# Shaping a minibinder against an IS3 family transposase

The target is an IS3 family transposase from Lactobacillaceae, possibly just one domain of it: MAKHKLKRRFNTDRPFQKIATDVTEVRWGSQSIQERAYVTAYLDLYSGEVLSWNISLSPSVKFVVDPLNELINKRPNLAYRMVLHSDQGLQYQHAKFVKTLSKNHIIQSMSRKATCLDNAVIESFFRTLKVCTVHQTHYRTYEELKSAMIEFINYYNNKRIKQKLDGMTPVEFRKHAIQFIS

The starting design is a minibinder of 92 residues: MSDEEAKRIARREARELMRRRGGLGGITFEEFLTLLNFRLMKRAERSGLSSAASEARAQEIVRRVRELVENNLDRELAREIERILASKPRRR

Here is the predicted structure of the unmutated complex.
Amino acid sequence: MAKHKLKRRFNTDRPFQKIATDVTEVRWGSQSIQERAYVTAYLDLYSGEVLSWNISLSPSVKFVVDPLNELINKRPNLAYRMVLHSDQGLQYQHAKFVKTLSKNHIIQSMSRKATCLDNAVIESFFRTLKVCTVHQTHYRTYEELKSAMIEFINYYNNKRIKQKLDGMTPVEFRKHAIQFIS
Amino acid sequence: MSDEEAKRIARREARELMRRRGGLGGITFEEFLTLLNFRLMKRAERSGLSSAASEARAQEIVRRVRELVENNLDRELAREIERILASKPRRR
């Protein structure tokens, strides 16, 4: 019992080691198919921090590559390799995405959504984002929806504290851990 | 802040959440606490509190509610919140 729980914790106990990414759809206005936007995020499975994200009307390859580059620029010089986990979406199989990972020494991991606990963590984040935004407020425009989602992500990273993070925000928890690794 | 005030706020926010949500299923307790924290902070900022004061007040309310429910210090509150959060959203 106790050893099993500790073993699971050790698999994800370092920042920038396991990152999950996915894309979700949100709607504004009349909730029509023409009033859709997309959110992507790169989530650190250690702290739960959203390390980078993008919001766009068009879920292109650039839509996922731009925040990947932001994550890479944010990454400290660490002694271990990063594993990036996603579903089998075409955007993650695209040559530009794959080359960006290999050039930066990032291990690519893919699975079907229903078969991996790592996918569950980012899916939970997206659900919480939606609960706190689109489920609570009617947004009349894309700009209103985007602004609200940015506000929530900033709150989530920098103001939301969690008991399992010793009362820290995700950003504080990551920074605290980095100071002991370096 | 007293436990009775924190309970009153939690009950109010849970009922308001149920009234507002769309066709999604039940809300988990962790999702409820996140929403509670986020909304309380925004309301306090609108009423003129600084960002730091708004954060502190919202965090204290959430801390007290979590303690009462997760540590079984108030079983009646825990059952009431769970019932509200498990209820299906009203149709419009």

The site spans two helical stretches of the target, one carrying Ser124, Arg127, Thr128, Val131 and Cys132, the other Glu151, Phe152, Tyr155, Tyr156 and Lys159. Adjoining loops supply residues such as His135, Gln136, Arg160 and Ile161. Any residue numbered above 92 here is the target's, and the rest are the binder's.

Every structure and binding verdict below comes from computation, not experiment. Each candidate makes one or more swaps in the template, meaning the best design so far, and is judged against it.

1. Is Ile27 to Phe better, worse or a tie? Worse, by prediction. In the binder loop before helix 2, Ile27 rests against the target's Val131, and the larger ring reaches Arg127 as well. Elsewhere, binder Glu31 gains a hydrogen bond to Ser124 while Thr34 loses one to Arg160. This trade does not clearly explain the drop. The starting design remains the template.

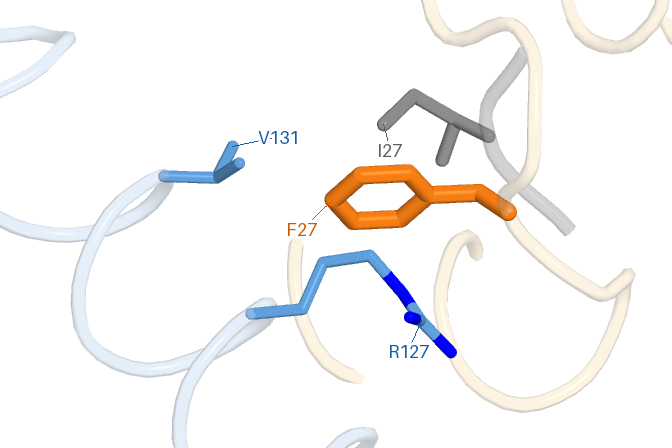
Ile27 to Phe beside target Arg127 and Val131, with the old binder laid onto the new pose, the old side chain gray, the new one orange and target residues blue. In every panel, a dashed line is a polar contact in that particular model; some don't hold up in repeat predictions, and the text doesn't count them.

2. Would you expect Leu35 to Ile to destabilise the complex? No, the complex is predicted to be far more stable. On binder helix 2, Leu35 touches the target's Cys132 and Gln136, whereas Ile35 lies against Thr128, Val131 and Cys132. Isoleucine branches closer to the backbone, which probably fits this helical patch more snugly. Binder Glu31 also gains a hydrogen bond to Ser124, while Thr34 exchanges Phe152 for Tyr156 and loses its bond to Arg160. This candidate becomes the template.

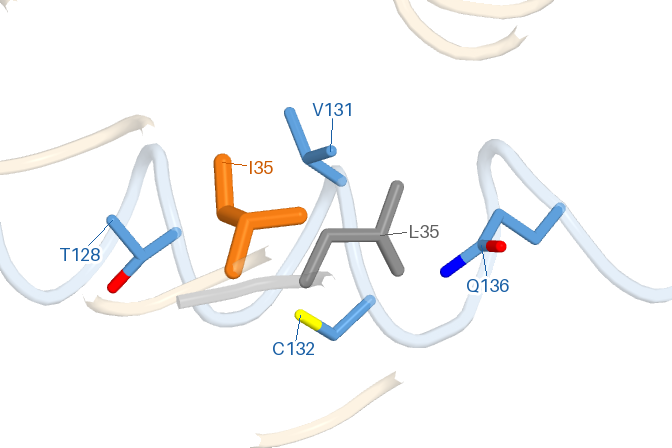
Leu35 to Ile, with target Thr128, Val131, Cys132 and Gln136.

3. Is Thr34 to Trp a good idea or a bad one for binding? A bad one, as predicted binding drops. Thr34, on helix 2, touches the target's Thr128 and Tyr156 and makes a backbone hydrogen bond to Tyr155. Tryptophan spreads onto Phe152, Tyr155 and Arg160 too, but the binder moves and Glu31 loses contacts with Ser124 and Arg127. The ring may be too bulky for the original seating, and the swap is dropped.

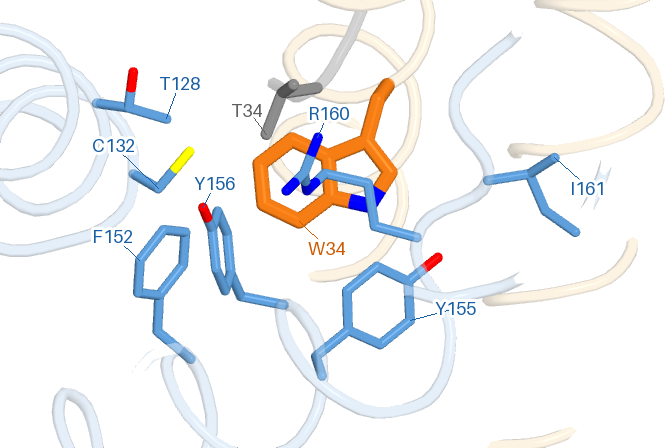
Thr34 to Trp among target residues including Thr128, Phe152, Tyr155, Tyr156 and Arg160.

4. After Leu24 to His, does binding go down? No, it is predicted to stay level. Either side chain at this binder loop position leans on the target's His135, and Ile27 picks up contact with Arg127. That meeting with His135 seems not to require an aliphatic side chain. The template keeps Leu24.

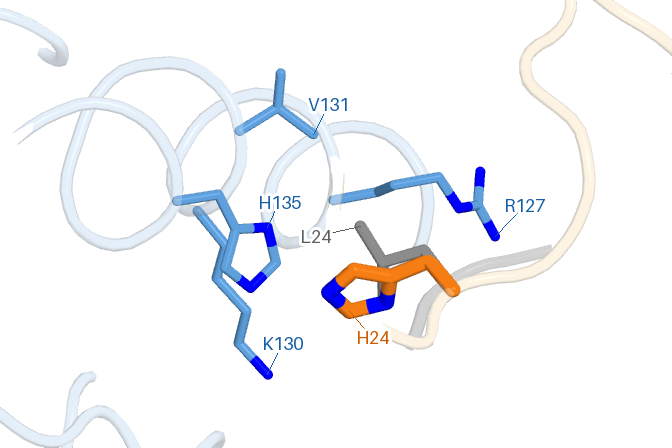
Leu24 to His, with target Arg127, Lys130, Val131 and His135.

5. How would you rate Asn37 to Gln together with Gln59 to Val: better, worse or a tie? Better, in the prediction. On helix 2, Gln37 keeps asparagine's contact with the target's Tyr155 and adds hydrogen bonds to the backbone of Lys159 and Ile161, plausibly because its amide reaches one carbon farther. On helix 3, Val59 gives up glutamine's bond to the Lys159 backbone but stays against Ile161, a natural nonpolar partner. Neither swap can be credited alone, and both enter the template.

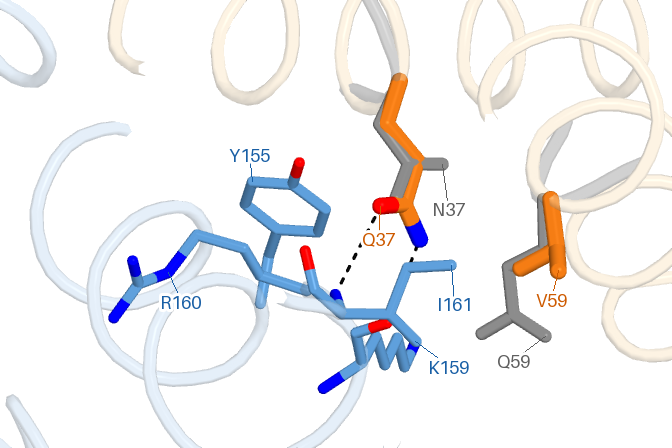
Asn37 to Gln and Gln59 to Val, with target Tyr155, Lys159, Arg160 and Ile161.

6. Should Arg21 to Gln, combined with Ile27 to Phe, destabilise the complex? No, the pair is predicted to stabilise it. Arg21, on helix 1, has no lasting target contact, but Gln21 touches Val131 and hydrogen-bonds to His135. Phe27 settles against Arg127 and Val131, which Ile27 only grazes in this template. Phe27 alone loses ground in candidate 1, so either Gln21 supplies the gain or the changed surroundings now suit the ring. Both swaps are carried forward.

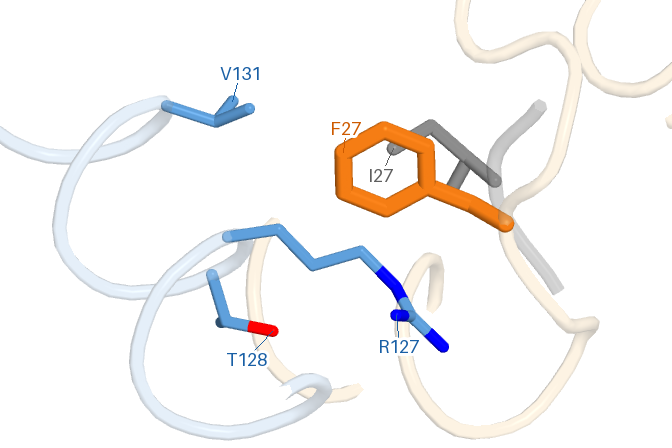
Ile27 to Phe, with target Arg127, Thr128 and Val131.

7. What about Glu31 to Gly, good idea or bad? Neither, really, since predicted binding holds steady. Glycine removes this helix 2 residue's salt bridge to the target's Arg127 and its hydrogen bond to Ser124. Binder Phe27 gains contact with Thr128 as Thr34 and Ile35 lose it, and Glu30 reaches Lys162. The new contacts may compensate, or the polar bonds may be worth little in competition with water. Glu31 stays.

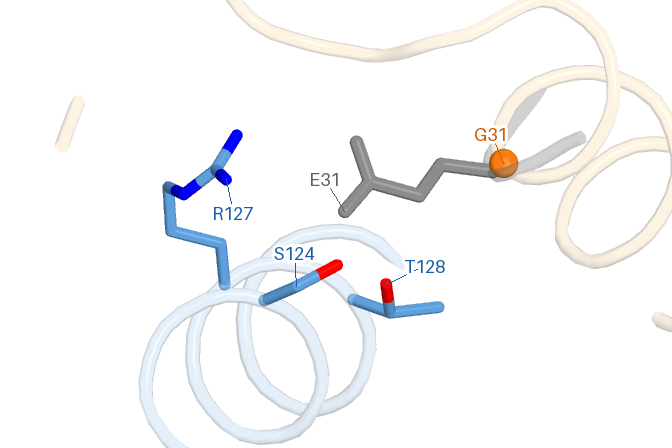
Glu31 to Gly, with target Ser124, Arg127 and Thr128.

8. Does binding fall with Gly26 to Ala? No, computed binding is about the same. Both residues merely brush the target's Arg127 from the binder loop, so the added methyl group appears to have little to engage. Binder Gln21 now bonds to His135 through its backbone, and Leu17 meets Val131. The template is unchanged.

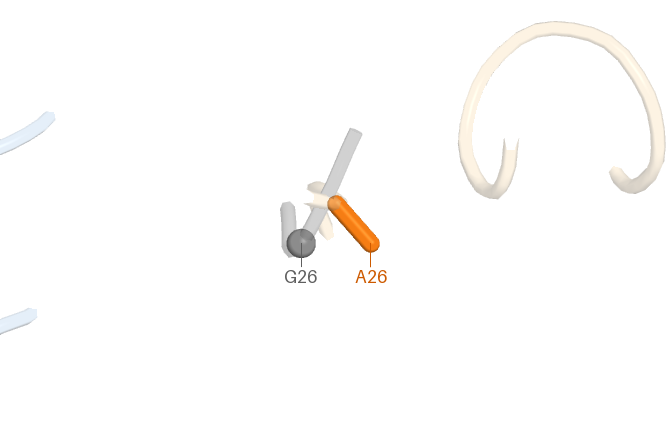
Gly26 to Ala, with no target residue near enough to be drawn.

9. Would you call Met41 to Trp better, worse or a tie? The prediction is a tie. Met41, on helix 2, lies across the target's Tyr155 and Lys159, while tryptophan covers Tyr155 and Glu151. Both are large and mostly nonpolar, and covering Tyr155 may be all this position needs to do. Met41 is retained.

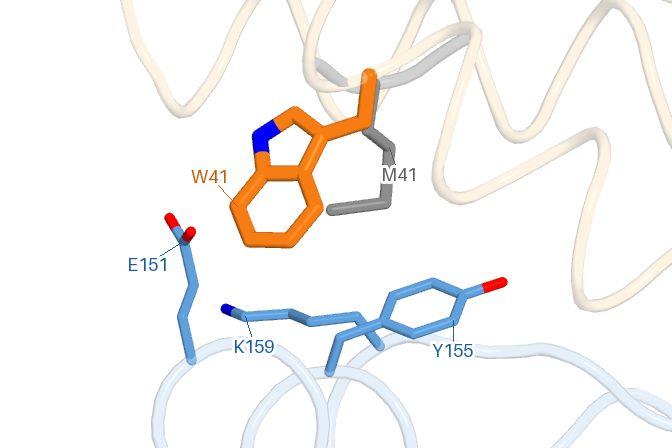
Met41 to Trp, with target Glu151, Tyr155 and Lys159.

10. Do you expect Thr34 to Glu plus Ile35 to Leu to destabilise the complex? Yes, and the predicted loss is large. Glu34 keeps contact with the target's Thr128 and forms a salt bridge with Arg160, but leaves Tyr155 and Tyr156. Leu35 touches Gln136 in place of Thr128, Val131 and Cys132. The binder repositions, losing the hydrogen bond from Gln21 to His135. Candidate 2 suggests that returning to leucine is costly, though glutamate's share cannot be separated. Neither swap is kept.

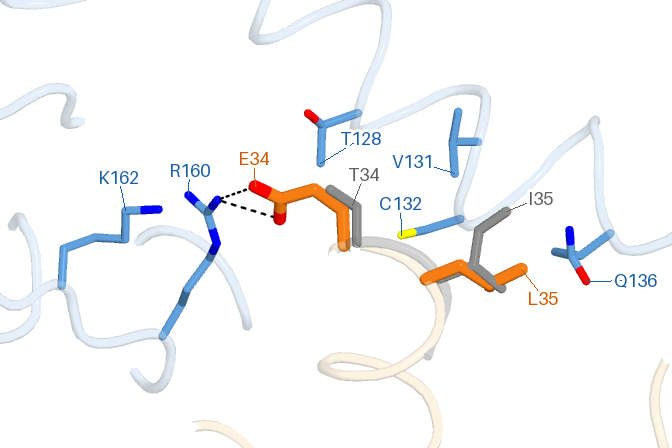
Thr34 to Glu and Ile35 to Leu, with the old binder laid onto the new pose, near target Thr128, Val131, Cys132, Gln136 and Arg160.

11. Is Phe38 to Leu a good or a bad move? A very bad one, with predicted binding falling sharply. From helix 2, Phe38 nestles against the target's Cys132, Phe152 and Tyr155, bridging both helical stretches. Leu38 touches only Gln136 in an altered pose, and binder Glu31 loses its bonds to Ser124 and Arg127. Being hydrophobic is apparently not enough here, and the broad aromatic ring probably anchors the binder. Phe38 stays.

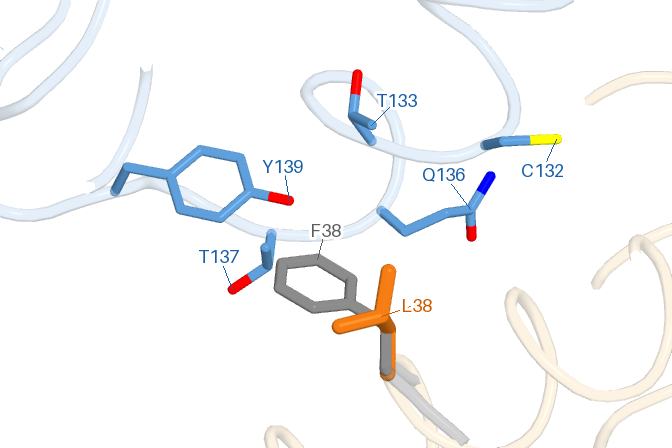
Phe38 to Leu, with the old binder laid onto the new pose, near target Cys132, Thr133, Gln136, Thr137 and Tyr139.

12. With Leu24 to Phe and Glu31 to Ile, does binding go down? Yes, it is predicted to weaken. Leu24 rests on the target's Val131 in this template, whereas Phe24 only skims Arg127. Ile31 touches Thr128 but cannot make glutamate's bonds to Ser124 and Arg127. Since glycine is tolerated at position 31, those lost bonds are an unlikely sole cause, and the shape of either new side chain could be responsible. Both are discarded.

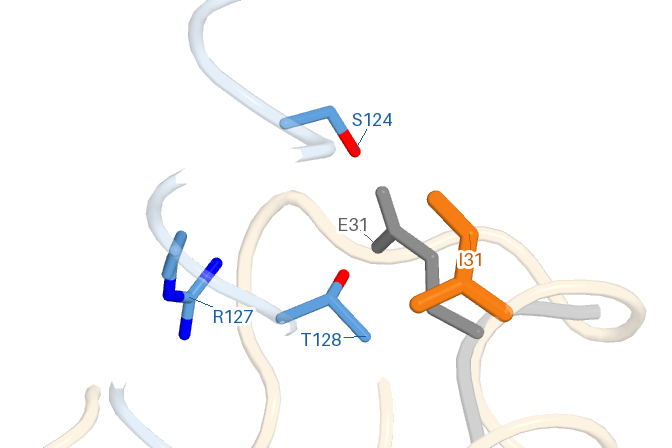
Glu31 to Ile, with target Ser124, Arg127 and Thr128.

13. Does Leu17 to Gly with Gln21 to Asn come out better, worse or tied? Worse, as modelled. On helix 1, glycine removes Leu17's faint contact with the target's Val131 and Gln136. Asn21 still touches His135 but loses the hydrogen bond to it, along with the Val131 contact. The shorter amide may lack reach, and glycine may loosen the helix, but the pairing leaves the cause open. The template takes neither.

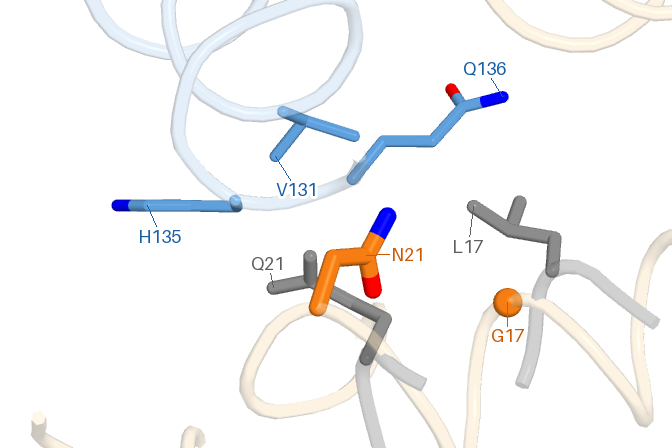
Gln21 to Asn and Leu17 to Gly, with target Val131, His135 and Gln136.

14. Would Arg91 to Pro destabilise the complex? No, predicted stability stays about the same. In the binder's tail, Arg91 touches the target's His135 and hydrogen-bonds to its backbone. Proline does neither, but neighbouring Arg92 moves against His135 and perhaps makes up the difference. Arg91 remains.

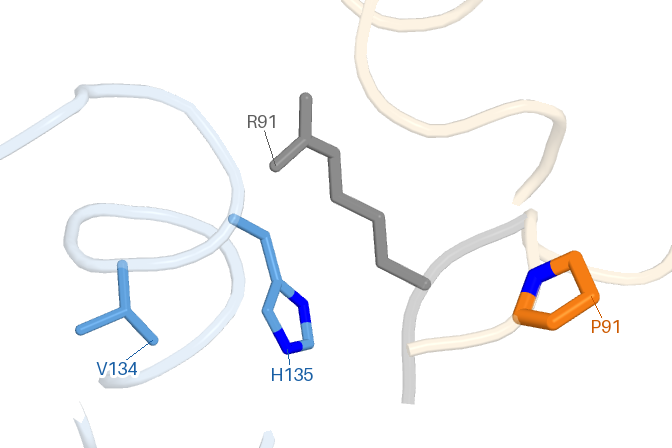
Arg91 to Pro, with target Val134 and His135.

15. Is Gln37 to Glu good or bad for binding? Neither, as predicted affinity holds steady. Lacking an amide to donate hydrogen bonds, Glu37 loses the links to the target backbone at Lys159 and Ile161. It instead forms a salt bridge with Arg160 and a hydrogen bond to Tyr155, which looks like an even exchange. The template keeps Gln37.

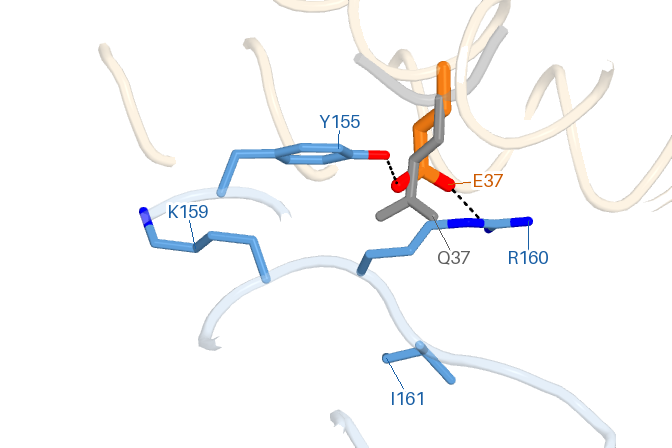
Gln37 to Glu, with target Tyr155, Lys159, Arg160 and Ile161.

The best design overall is candidate 6, which carries Arg21 to Gln, Ile27 to Phe, Leu35 to Ile, Asn37 to Gln and Gln59 to Val. It is predicted to bind far better than the starting design, and its interface is modelled with confidence.

Its sequence is: MSDEEAKRIARREARELMRRQGGLGGFTFEEFLTILQFRLMKRAERSGLSSAASEARAVEIVRRVRELVENNLDRELAREIERILASKPRRR

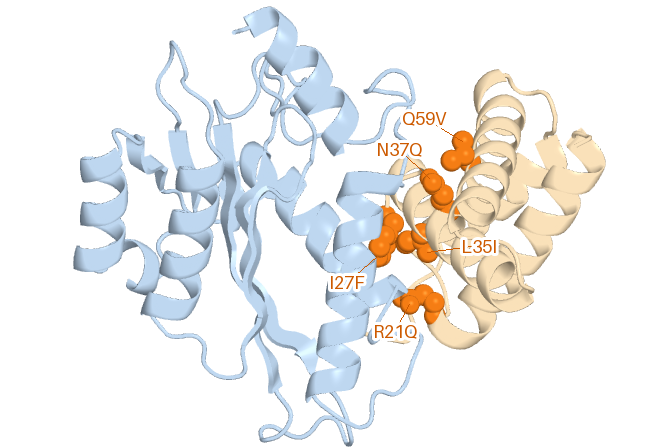
The whole final complex, with the target pale blue, the binder pale orange and side chains that differ from the start as orange spheres.

Against this target, the predictions favor an interface centred on binder helix 2. They call for aromatic Phe38 against the target's Cys132, Phe152 and Tyr155, beta-branched Ile35 against Thr128, Val131 and Cys132, and compact Thr34 alongside. Position 37 suits a polar side chain that reaches the target's Lys159 to Ile161 segment, whether glutamine or glutamate. Gln21 at His135, Phe27 at Arg127 and Val131, and Val59 at Ile161 also belong to the favored design, though their support comes only from paired swaps.

Binder positions 24, 26, 31, 41 and 91 each tolerate the single swap tried there. The predictions argue against leucine at 35 or 38, tryptophan at 34, and Phe27 alone in the starting design. They also disfavor the pairs Glu34 with Leu35, Phe24 with Ile31, and Gly17 with Asn21. Preserving the fit of helix 2 appears to matter more than adding bulk or another salt bridge.